The starting design is a nanobody (VHH) directed at a pyridoxamine 5'-phosphate oxidase-like protein from Microbacteriaceae, possibly a single domain of it.

Target sequence: MSDVESDPVALLTEEDCWALLERGALGRLAVAVDGVVDLYPVNYAVDRRRILFKTNPGTKLAALTVNRHVAFEIDGTDEQSAWSVVVKGEARPLETMAEQFDAERLPIVSWLPTAKSRVVVLVPTSVSGRGFLRGEEPDAAWY

Starting nanobody, numbered sequentially rather than by an antibody scheme: QVQLQESGGGLVQPGGSLRLSCAASGTKSLSFLMGWYRQAPGKERELVASIFGDGGTIYAESVEGRFTISRDNVKNTLYLQMNSLKPEDTAMYYCRDAVHQSWGQGTQVTVSS

Computed backbone of the complex, before any changes:
Amino acid sequence: MSDVESDPVALLTEEDCWALLERGALGRLAVAVDGVVDLYPVNYAVDRRRILFKTNPGTKLAALTVNRHVAFEIDGTDEQSAWSVVVKGEARPLETMAEQFDAERLPIVSWLPTAKSRVVVLVPTSVSGRGFLRGEEPDAAWY
Amino acid sequence: QVQLQESGGGLVQPGGSLRLSCAASGTKSLSFLMGWYRQAPGKERELVASIFGDGGTIYAESVEGRFTISRDNVKNTLYLQMNSLKPEDTAMYYCRDAVHQSWGQGTQVTVSS
Repeated sequence: MSDVESDPVALLTEEDCWALLERGALGRLAVAVDGVVDLYPVNYAVDRRRILFKTNPGTKLAALTVNRHVAFEIDGTDEQSAWSVVVKGEARPLETMAEQFDAERLPIVSWLPTAKSRVVVLVPTSVSGRGFLRGEEPDAAWY
Repeated sequence: QVQLQESGGGLVQPGGSLRLSCAASGTKSLSFLMGWYRQAPGKERELVASIFGDGGTIYAESVEGRFTISRDNVKNTLYLQMNSLKPEDTAMYYCRDAVHQSWGQGTQVTVSS
């Protein structure tokens, strides 16, 4: 018996999720400390199925993304559909010169246009996505 | 219930071309992520190309530059133009709608001298 008939939300494959992630540029990073969840919008890039974003040293976000389990989310809509992708994994600053050199080629937008920032990598432990088609609009005579 | 029907496969010589079509019925529109996959005998099904609702495309490395995916939102039809075909392109080709998680029955492409 198919589970799809009872659920209006389709589960996207891992390939679908990475295809959507690679076309996006802005997402939301969720970090939990002692049961308190903070949510940060971040500009990101994808590299080798990892999520990379910049932080400014001394900020709360920079402190919270040192070897910490986090969640990252993107979503989108069009007239007839909506979708979302969630990546869970561990965030850490880039540690080696090789990693830092590789990251300099990525189009990661900084919150401070000229400030030196540190690149954080989210190494995924899971990726999941959902998609659905919107229902038909009501009769055009409405409003 | 979305139904996908592929057509356009056949036997072709190396270097030849084919155009595959995938007609969708039971829906008002193609989903935001459509794709072509292929499966050769004894191998796993693999992605050939994907196209997004905004027209963006992704291709497997093995077909890039030779294959072109496109969509016609008026006819609810997905296409795959295959040029410069090689024997290793021989496979059953399937259309997929990511949102409906629907597959077509497939169309055979055979490239042999």

All structures and effects on binding described here are computed predictions, not laboratory measurements.

The nanobody sits against a target helix and the strands beside it. In CDR1, F32 rests among the target's L12, L20, S81, W83 and G131, while L33 lies against its D16. CDR2 follows the helix: F52 covers the target's A19, L20 and R23, D54 forms a salt bridge with R23, and I58 touches A19. In CDR3, R96 pairs with the target's D16, V99 and H100 meet its strand around L133, and Q101 touches its A10 and hydrogen-bonds to the backbone of L11.

## Design 1: positions 32 and 56

With F32→M in CDR1 and G56→I in CDR2, the design ranks lower than the start, which remains the current lead. The prediction yields no reliable binding arrangement, so there are no new contacts to compare. Methionine trades a flat ring in the target's L12, L20 and W83 patch for a flexible chain, and isoleucine adds bulk where glycine only grazed the target's R23. Either could be responsible.

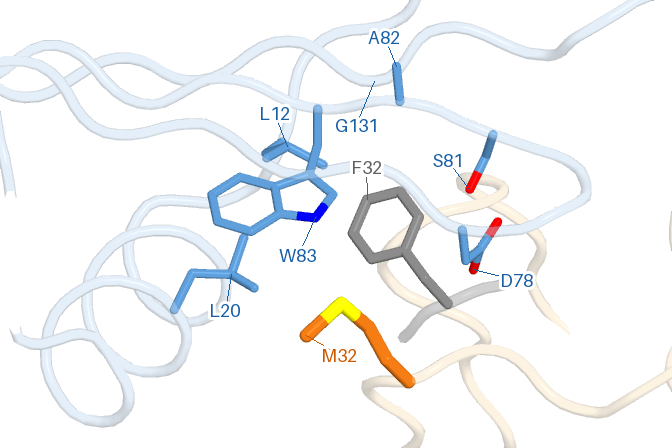
F32→M, with the old side chain gray, the new one orange, and target residues including L12, L20 and W83 blue. Throughout, dashed lines are the polar contacts of just the one model drawn; the text counts only contacts that most of the models share.

## Design 2: position 58

The CDR2 replacement I58→R ranks higher and becomes the current lead. Isoleucine made a nonpolar contact with the target's A19, whereas arginine forms a salt bridge with E22, a turn further along the helix. A long, positive side chain plausibly suits this acidic surface, though charge and reach change together here.

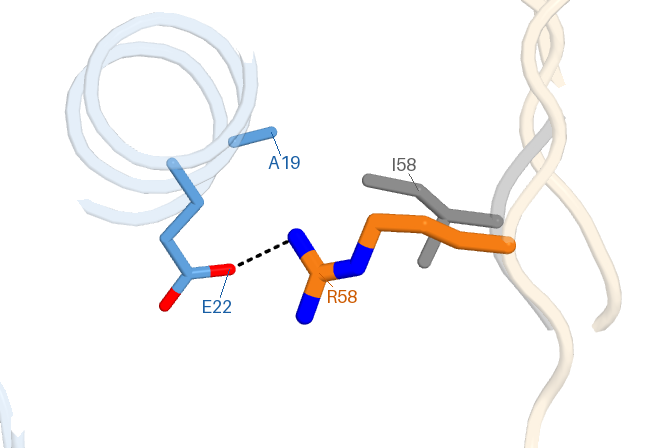
I58→R beside the target's A19 and E22.

## Design 3: position 99

V99→L, in CDR3, lifts the design higher in the ranking and is carried forward. In the preceding design, valine touches only the target's L133, but leucine spreads across G131, F132 and L133. Its extra carbon probably lets it cover more of this strand. Elsewhere, the binder's H100 loses its contact with L133, and its S29 gains a hydrogen bond to the target's Q80.

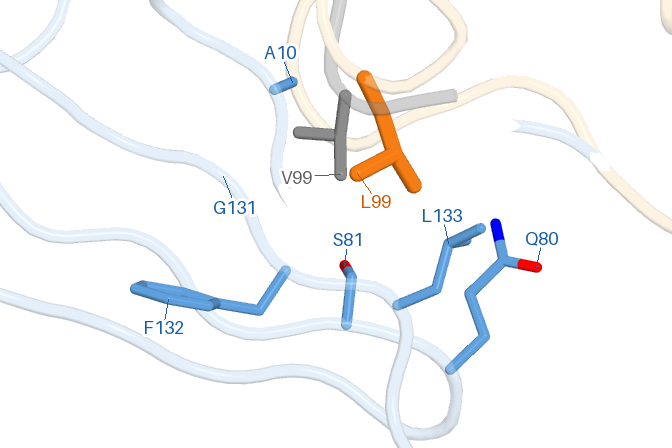
V99→L with target residues including G131, F132 and L133.

## Design 4: position 33

L33→S in CDR1 ranks far lower than the current lead. Leucine lay against the target's D16, and with serine the binder has no dependable placement. A small polar group might seem a fair neighbor for aspartate, but the result suggests that leucine's nonpolar bulk matters more.

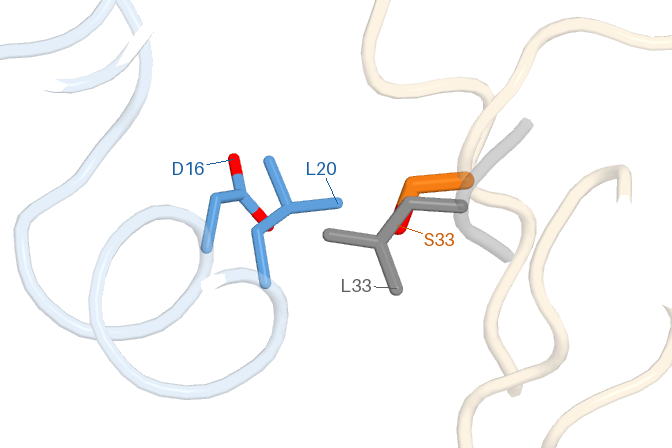
L33→S near the target's D16 and L20.

## Design 5: position 29

After S29→G in CDR1, the ranking is essentially unchanged, and the current lead keeps its serine. The hydrogen bond to the target's Q80 gives way to a glancing contact. That bond apparently contributes little, as often happens when water can satisfy the same polar groups.

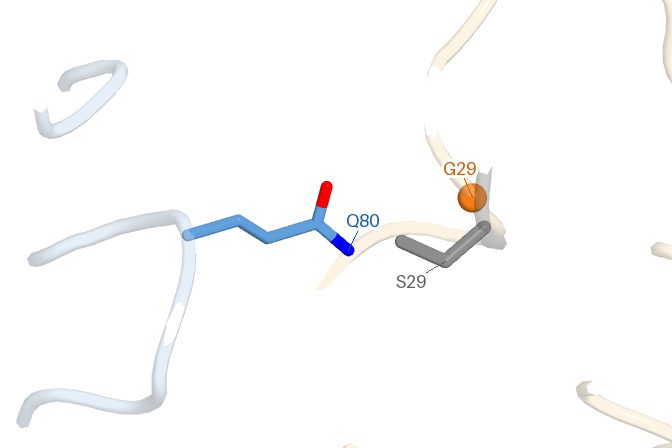
S29→G next to the target's Q80.

## Design 6: position 33

The design carrying L33→V falls far lower than the current lead. Valine touches the target's L20 instead of D16. The binder also loses the hydrogen bond from S29 to the target's Q80 and the contact between L99 and the target's F132. Being nonpolar is evidently not enough: a shorter side chain, branched close to the backbone, may seat the binder differently.

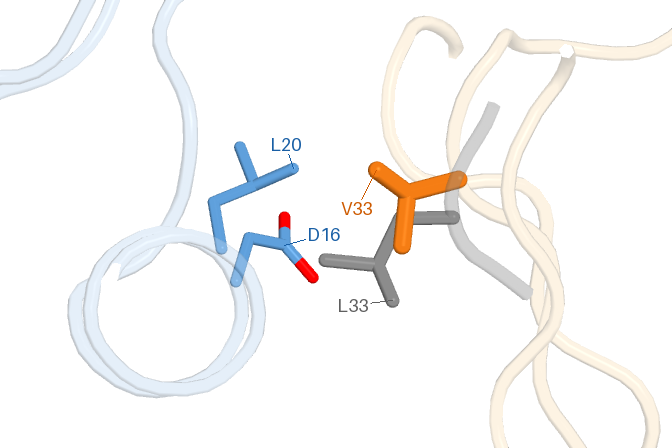
L33→V with the target's D16 and L20.

## Design 7: position 33

L33→A puts the design far lower than the current lead. Only a methyl group remains of the side chain that met the target's D16, and the model finds no trustworthy way to seat the binder. Taken with serine and valine, this points to a need for leucine's length and shape.

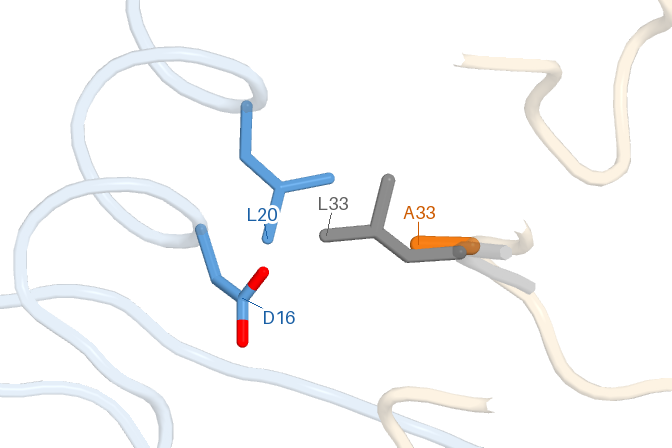
L33→A alongside the target's D16 and L20.

## Design 8: positions 52 and 56

Together, the CDR2 replacements F52→L and G56→W rank higher, and both enter the current lead. Leucine keeps phenylalanine's contacts with the target's L20 and R23 but gives up A19. Tryptophan lies across the target's E22 and R23, where glycine scarcely reached R23. A broad ring can cover the carbon stems of charged side chains while leaving their tips free.

The binder's R58 now touches A19 and adds a salt bridge with the target's E15, although it also approaches the like charge of the target's R49. The added coverage of the helix is a plausible explanation, but neither replacement can be credited alone.

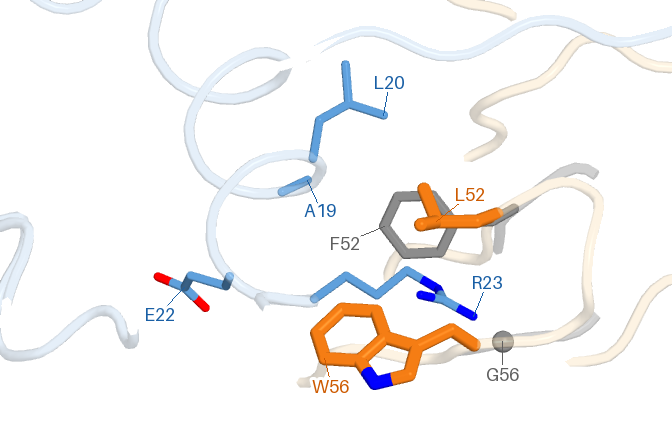
F52→L and G56→W against the target's A19, L20, E22 and R23.

## Design 9: positions 58 and 99

Combining R58→Y with L99→F gives a design that ranks lower than the current lead. Tyrosine touches the target's E22 but cannot keep arginine's salt bridges to E15 and E22. Phenylalanine retains leucine's contacts with the target's G131 to L133, yet leaves Q80 and S81 for P8, V9 and A10.

The whole binder settles differently. Its framework R45 pairs with E15, while W56 loses E22 and L52 loses the target's L20. The rings may be too bulky for the earlier arrangement, though their effects cannot be separated.

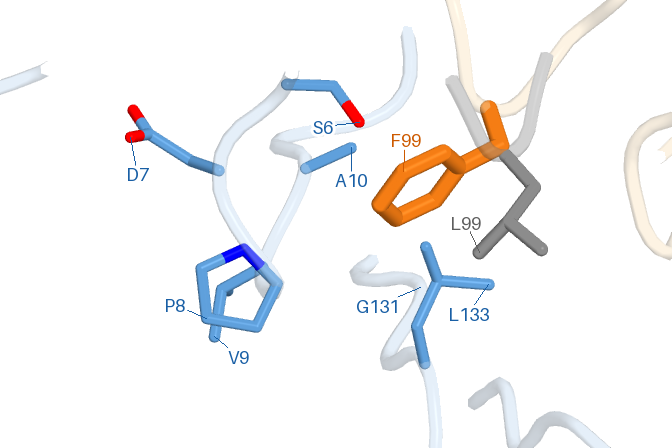
L99→F with target residues including P8, V9, A10, G131 and L133.

## Design 10: positions 96 and 100

R96→K and H100→Y, both in CDR3, move the design higher, making it the current lead. Lysine preserves the salt bridge with the target's D16 and adds a hydrogen bond to T13. Tyrosine, like histidine before it, only brushes the target's Q80 and L133.

The binder's Q101 gains a hydrogen bond to D16 while leaving the target's A10, and L52 loses its contact with the target's L20. Lysine's compact charged tip may allow a better polar network around D16, but a contribution from tyrosine cannot be excluded.

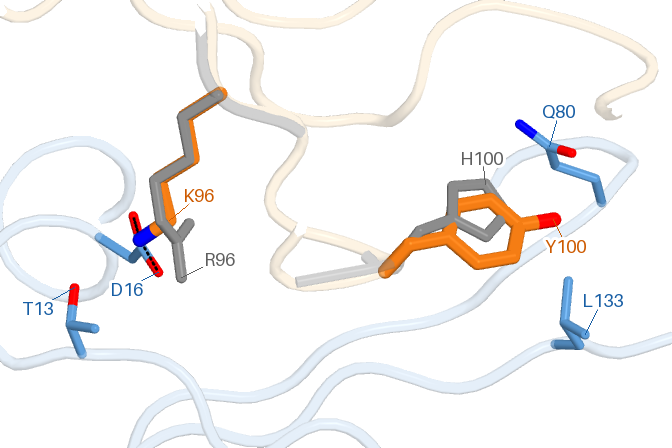
R96→K and H100→Y with the target's T13, D16, Q80 and L133.

## Design 11: positions 32 and 56

The pair F32→V and W56→Y ranks lower than the current lead. Where phenylalanine spanned the target's L12, L20, W83 and G131, valine reaches only W83. Tyrosine keeps tryptophan's contact with the target's R23 but not with E22. Both replacements cover less surface, which probably outweighs any relief from the binder's R58 no longer lying close to the target's R49.

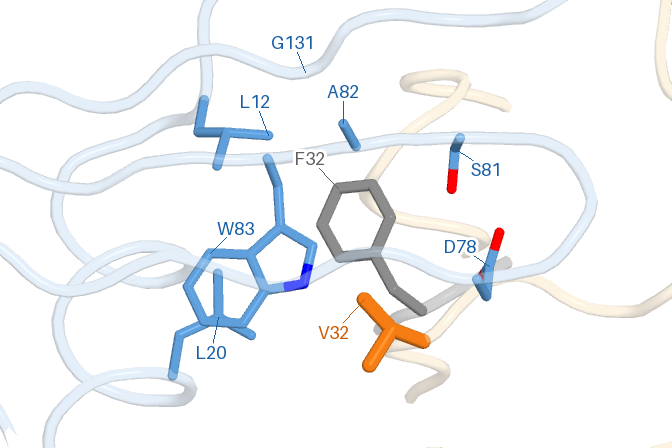
F32→V among target residues including L12, L20, W83 and G131.

## Design 12: positions 31 and 32

With S31→D and F32→Y in CDR1, the ranking drops far lower than the current lead's. Serine lightly touched the target's Q80, while aspartate brings a negative charge close to the target's D78. Tyrosine keeps the target's L12 and W83 and picks up S81, but loses L20 and G131.

Hydrogen bonds to Q80 from the binder's T27 and the backbone of S29 disappear, as does the contact of framework L47 with the target's E15. Charge repulsion and a hydroxyl in a largely nonpolar patch are both plausible causes.

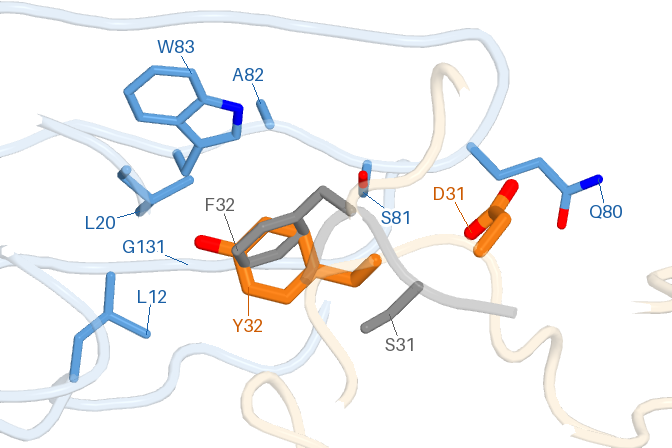
S31→D and F32→Y with target residues including L12, L20, Q80 and W83.

## Design 13: position 58

R58→L ranks about level with the current lead, which retains arginine. Leucine still lies against the target's A19 and E22. It forfeits the salt bridges to E15 and E22 but also ends the close approach of like charges at the target's R49, and the binder's L52 regains the target's L20.

These effects may offset one another. Although arginine outranked isoleucine earlier, a positive charge here appears dispensable in the present setting.

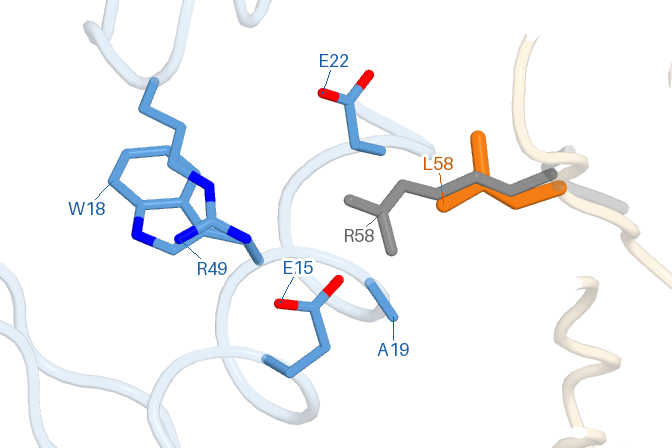
R58→L near the target's E15, W18, A19, E22 and R49.

## Design 14: positions 33 and 54

L33→I in CDR1 with D54→H in CDR2 lands far lower than the current lead. No credible complex emerges. In the lead, L33 fits against the target's D16, A19 and L20, and D54 pairs with the target's R23. Isoleucine matches leucine's size but branches near the backbone, as valine does, while histidine removes the negative partner for R23. Either change could account for the drop.

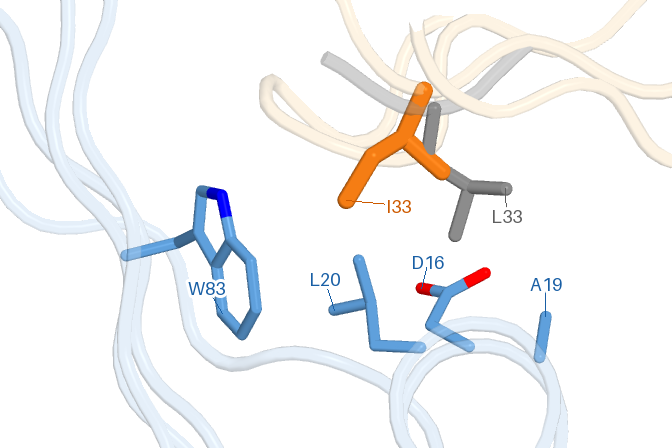
L33→I, with the variant laid onto the earlier design's pose, beside the target's D16, A19, L20 and W83.

## Design 15: positions 58 and 101

The replacements R58→V and Q101→N leave the design lower than the current lead. Valine touches the target's E22 but loses A19 and the salt bridges. Asparagine, a carbon shorter than glutamine, no longer hydrogen-bonds to the target's D16 and just skims T13. The binder's W56 also loses E22, and its T27 loses the bond to the target's Q80.

Since leucine at 58 held its rank without salt bridges, reduced reach at one or both positions seems a likelier cause than lost charge.

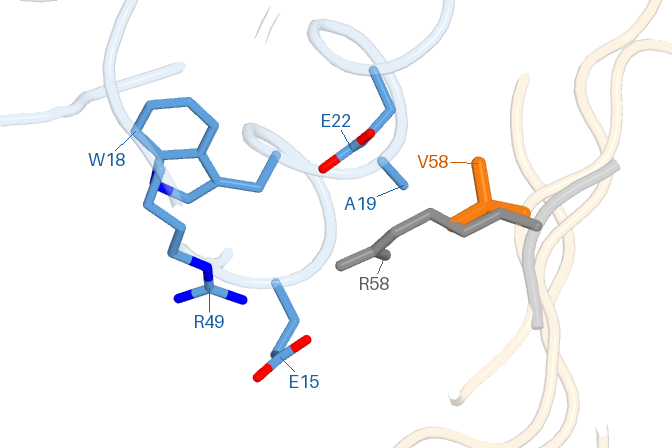
R58→V with the target's E15, W18, A19, E22 and R49.

## Design 16: positions 56 and 58

W56→G together with R58→K ranks far lower than the current lead. Glycine makes no lasting contact in place of the ring that covered the target's E22 and R23. The binder changes position, and lysine hydrogen-bonds to the backbone of the target's R134, leaving arginine's partners on the helix. The binder's T27 and S29 backbone also lose their bonds to the target's Q80.

Keeping a positive charge at 58 does not preserve the arrangement. Tryptophan may help anchor CDR2, although this pair does not isolate its role.

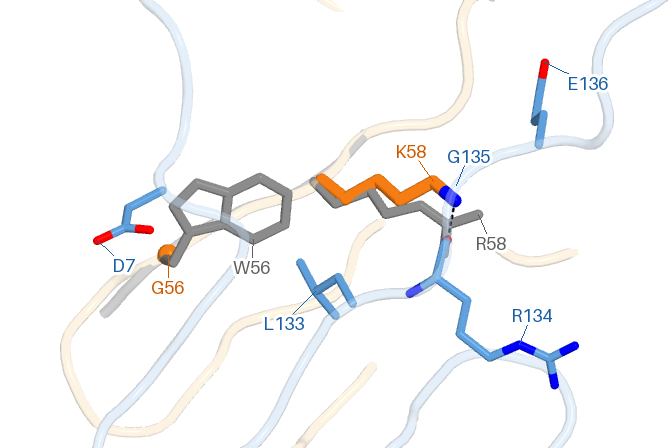
W56→G and R58→K, with the old binder laid onto the new pose, near the target's D7 and L133 to E136.

## Design 17: positions 31 and 33

A design with S31→D and L33→K in CDR1 comes out far lower than the current lead. Its placement is too uncertain for contacts to be read. Lysine could in principle pair with the target's D16, but it puts a charge where leucine also met the nonpolar A19 and L20. Aspartate at 31 may again be repelled by the target's D78. Both explanations remain conjecture.

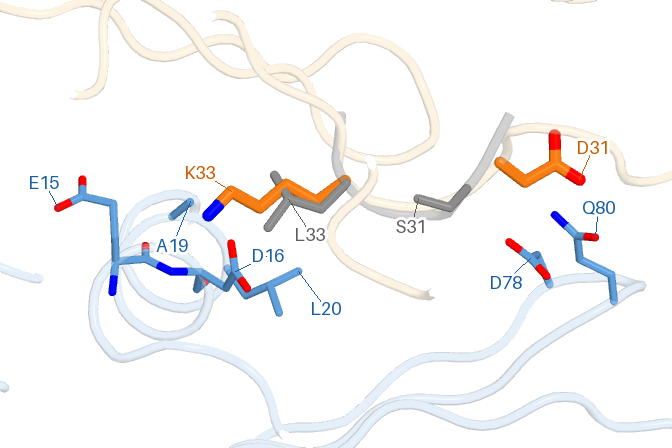
S31→D and L33→K, with the variant laid onto the earlier design's pose, near target residues including D16, L20, D78 and Q80.

## The resulting nanobody

The best design overall is design 10, which carries F52→L, G56→W, I58→R, R96→K, V99→L and H100→Y. It ranks far higher than the start, and its interface is predicted with confidence.

Final sequence: QVQLQESGGGLVQPGGSLRLSCAASGTKSLSFLMGWYRQAPGKERELVASILGDGWTRYAESVEGRFTISRDNVKNTLYLQMNSLKPEDTAMYYCKDALYQSWGQGTQVTVSS

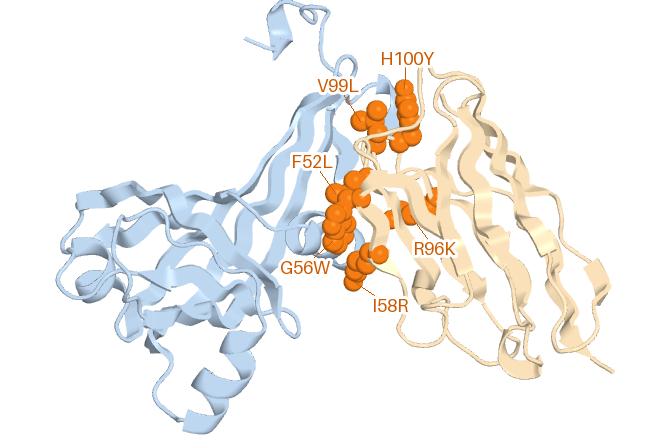
The whole final complex, with the target pale blue, the binder pale orange, and side chains that differ from the start as orange spheres.

## What this target wants

The predictions favor a closely fitted nonpolar center in CDR1. The clearest preference is for leucine at binder position 33, against the target's D16, A19 and L20, since serine, alanine and valine each rank far lower on their own. Phenylalanine at 32 appears to suit the target's L12, L20 and W83, although its alternatives all came with a second replacement.

Along the target helix, the modelled preference is for L52 paired with W56, which covers the target's E22 and R23, and for keeping D54 opposite R23. Position 58 accepts arginine or leucine, both reaching the target's A19 and E22. In CDR3, leucine is favored over valine at 99, on the target's strand around L133. K96, introduced together with Y100, joins Q101 in polar contacts with the target's D16. The binder's T27, S29 and L30 hydrogen-bond to the target's Q80, though the S29 side chain seems expendable.

The predictions argue most firmly against shortening L33. With less certainty, because the replacements came in pairs, they also discourage aspartate at 31 near the target's D78, smaller side chains at 32, 56 or 101, a hydroxyl on the ring at 32, and aromatic rings at 58 and 99 together.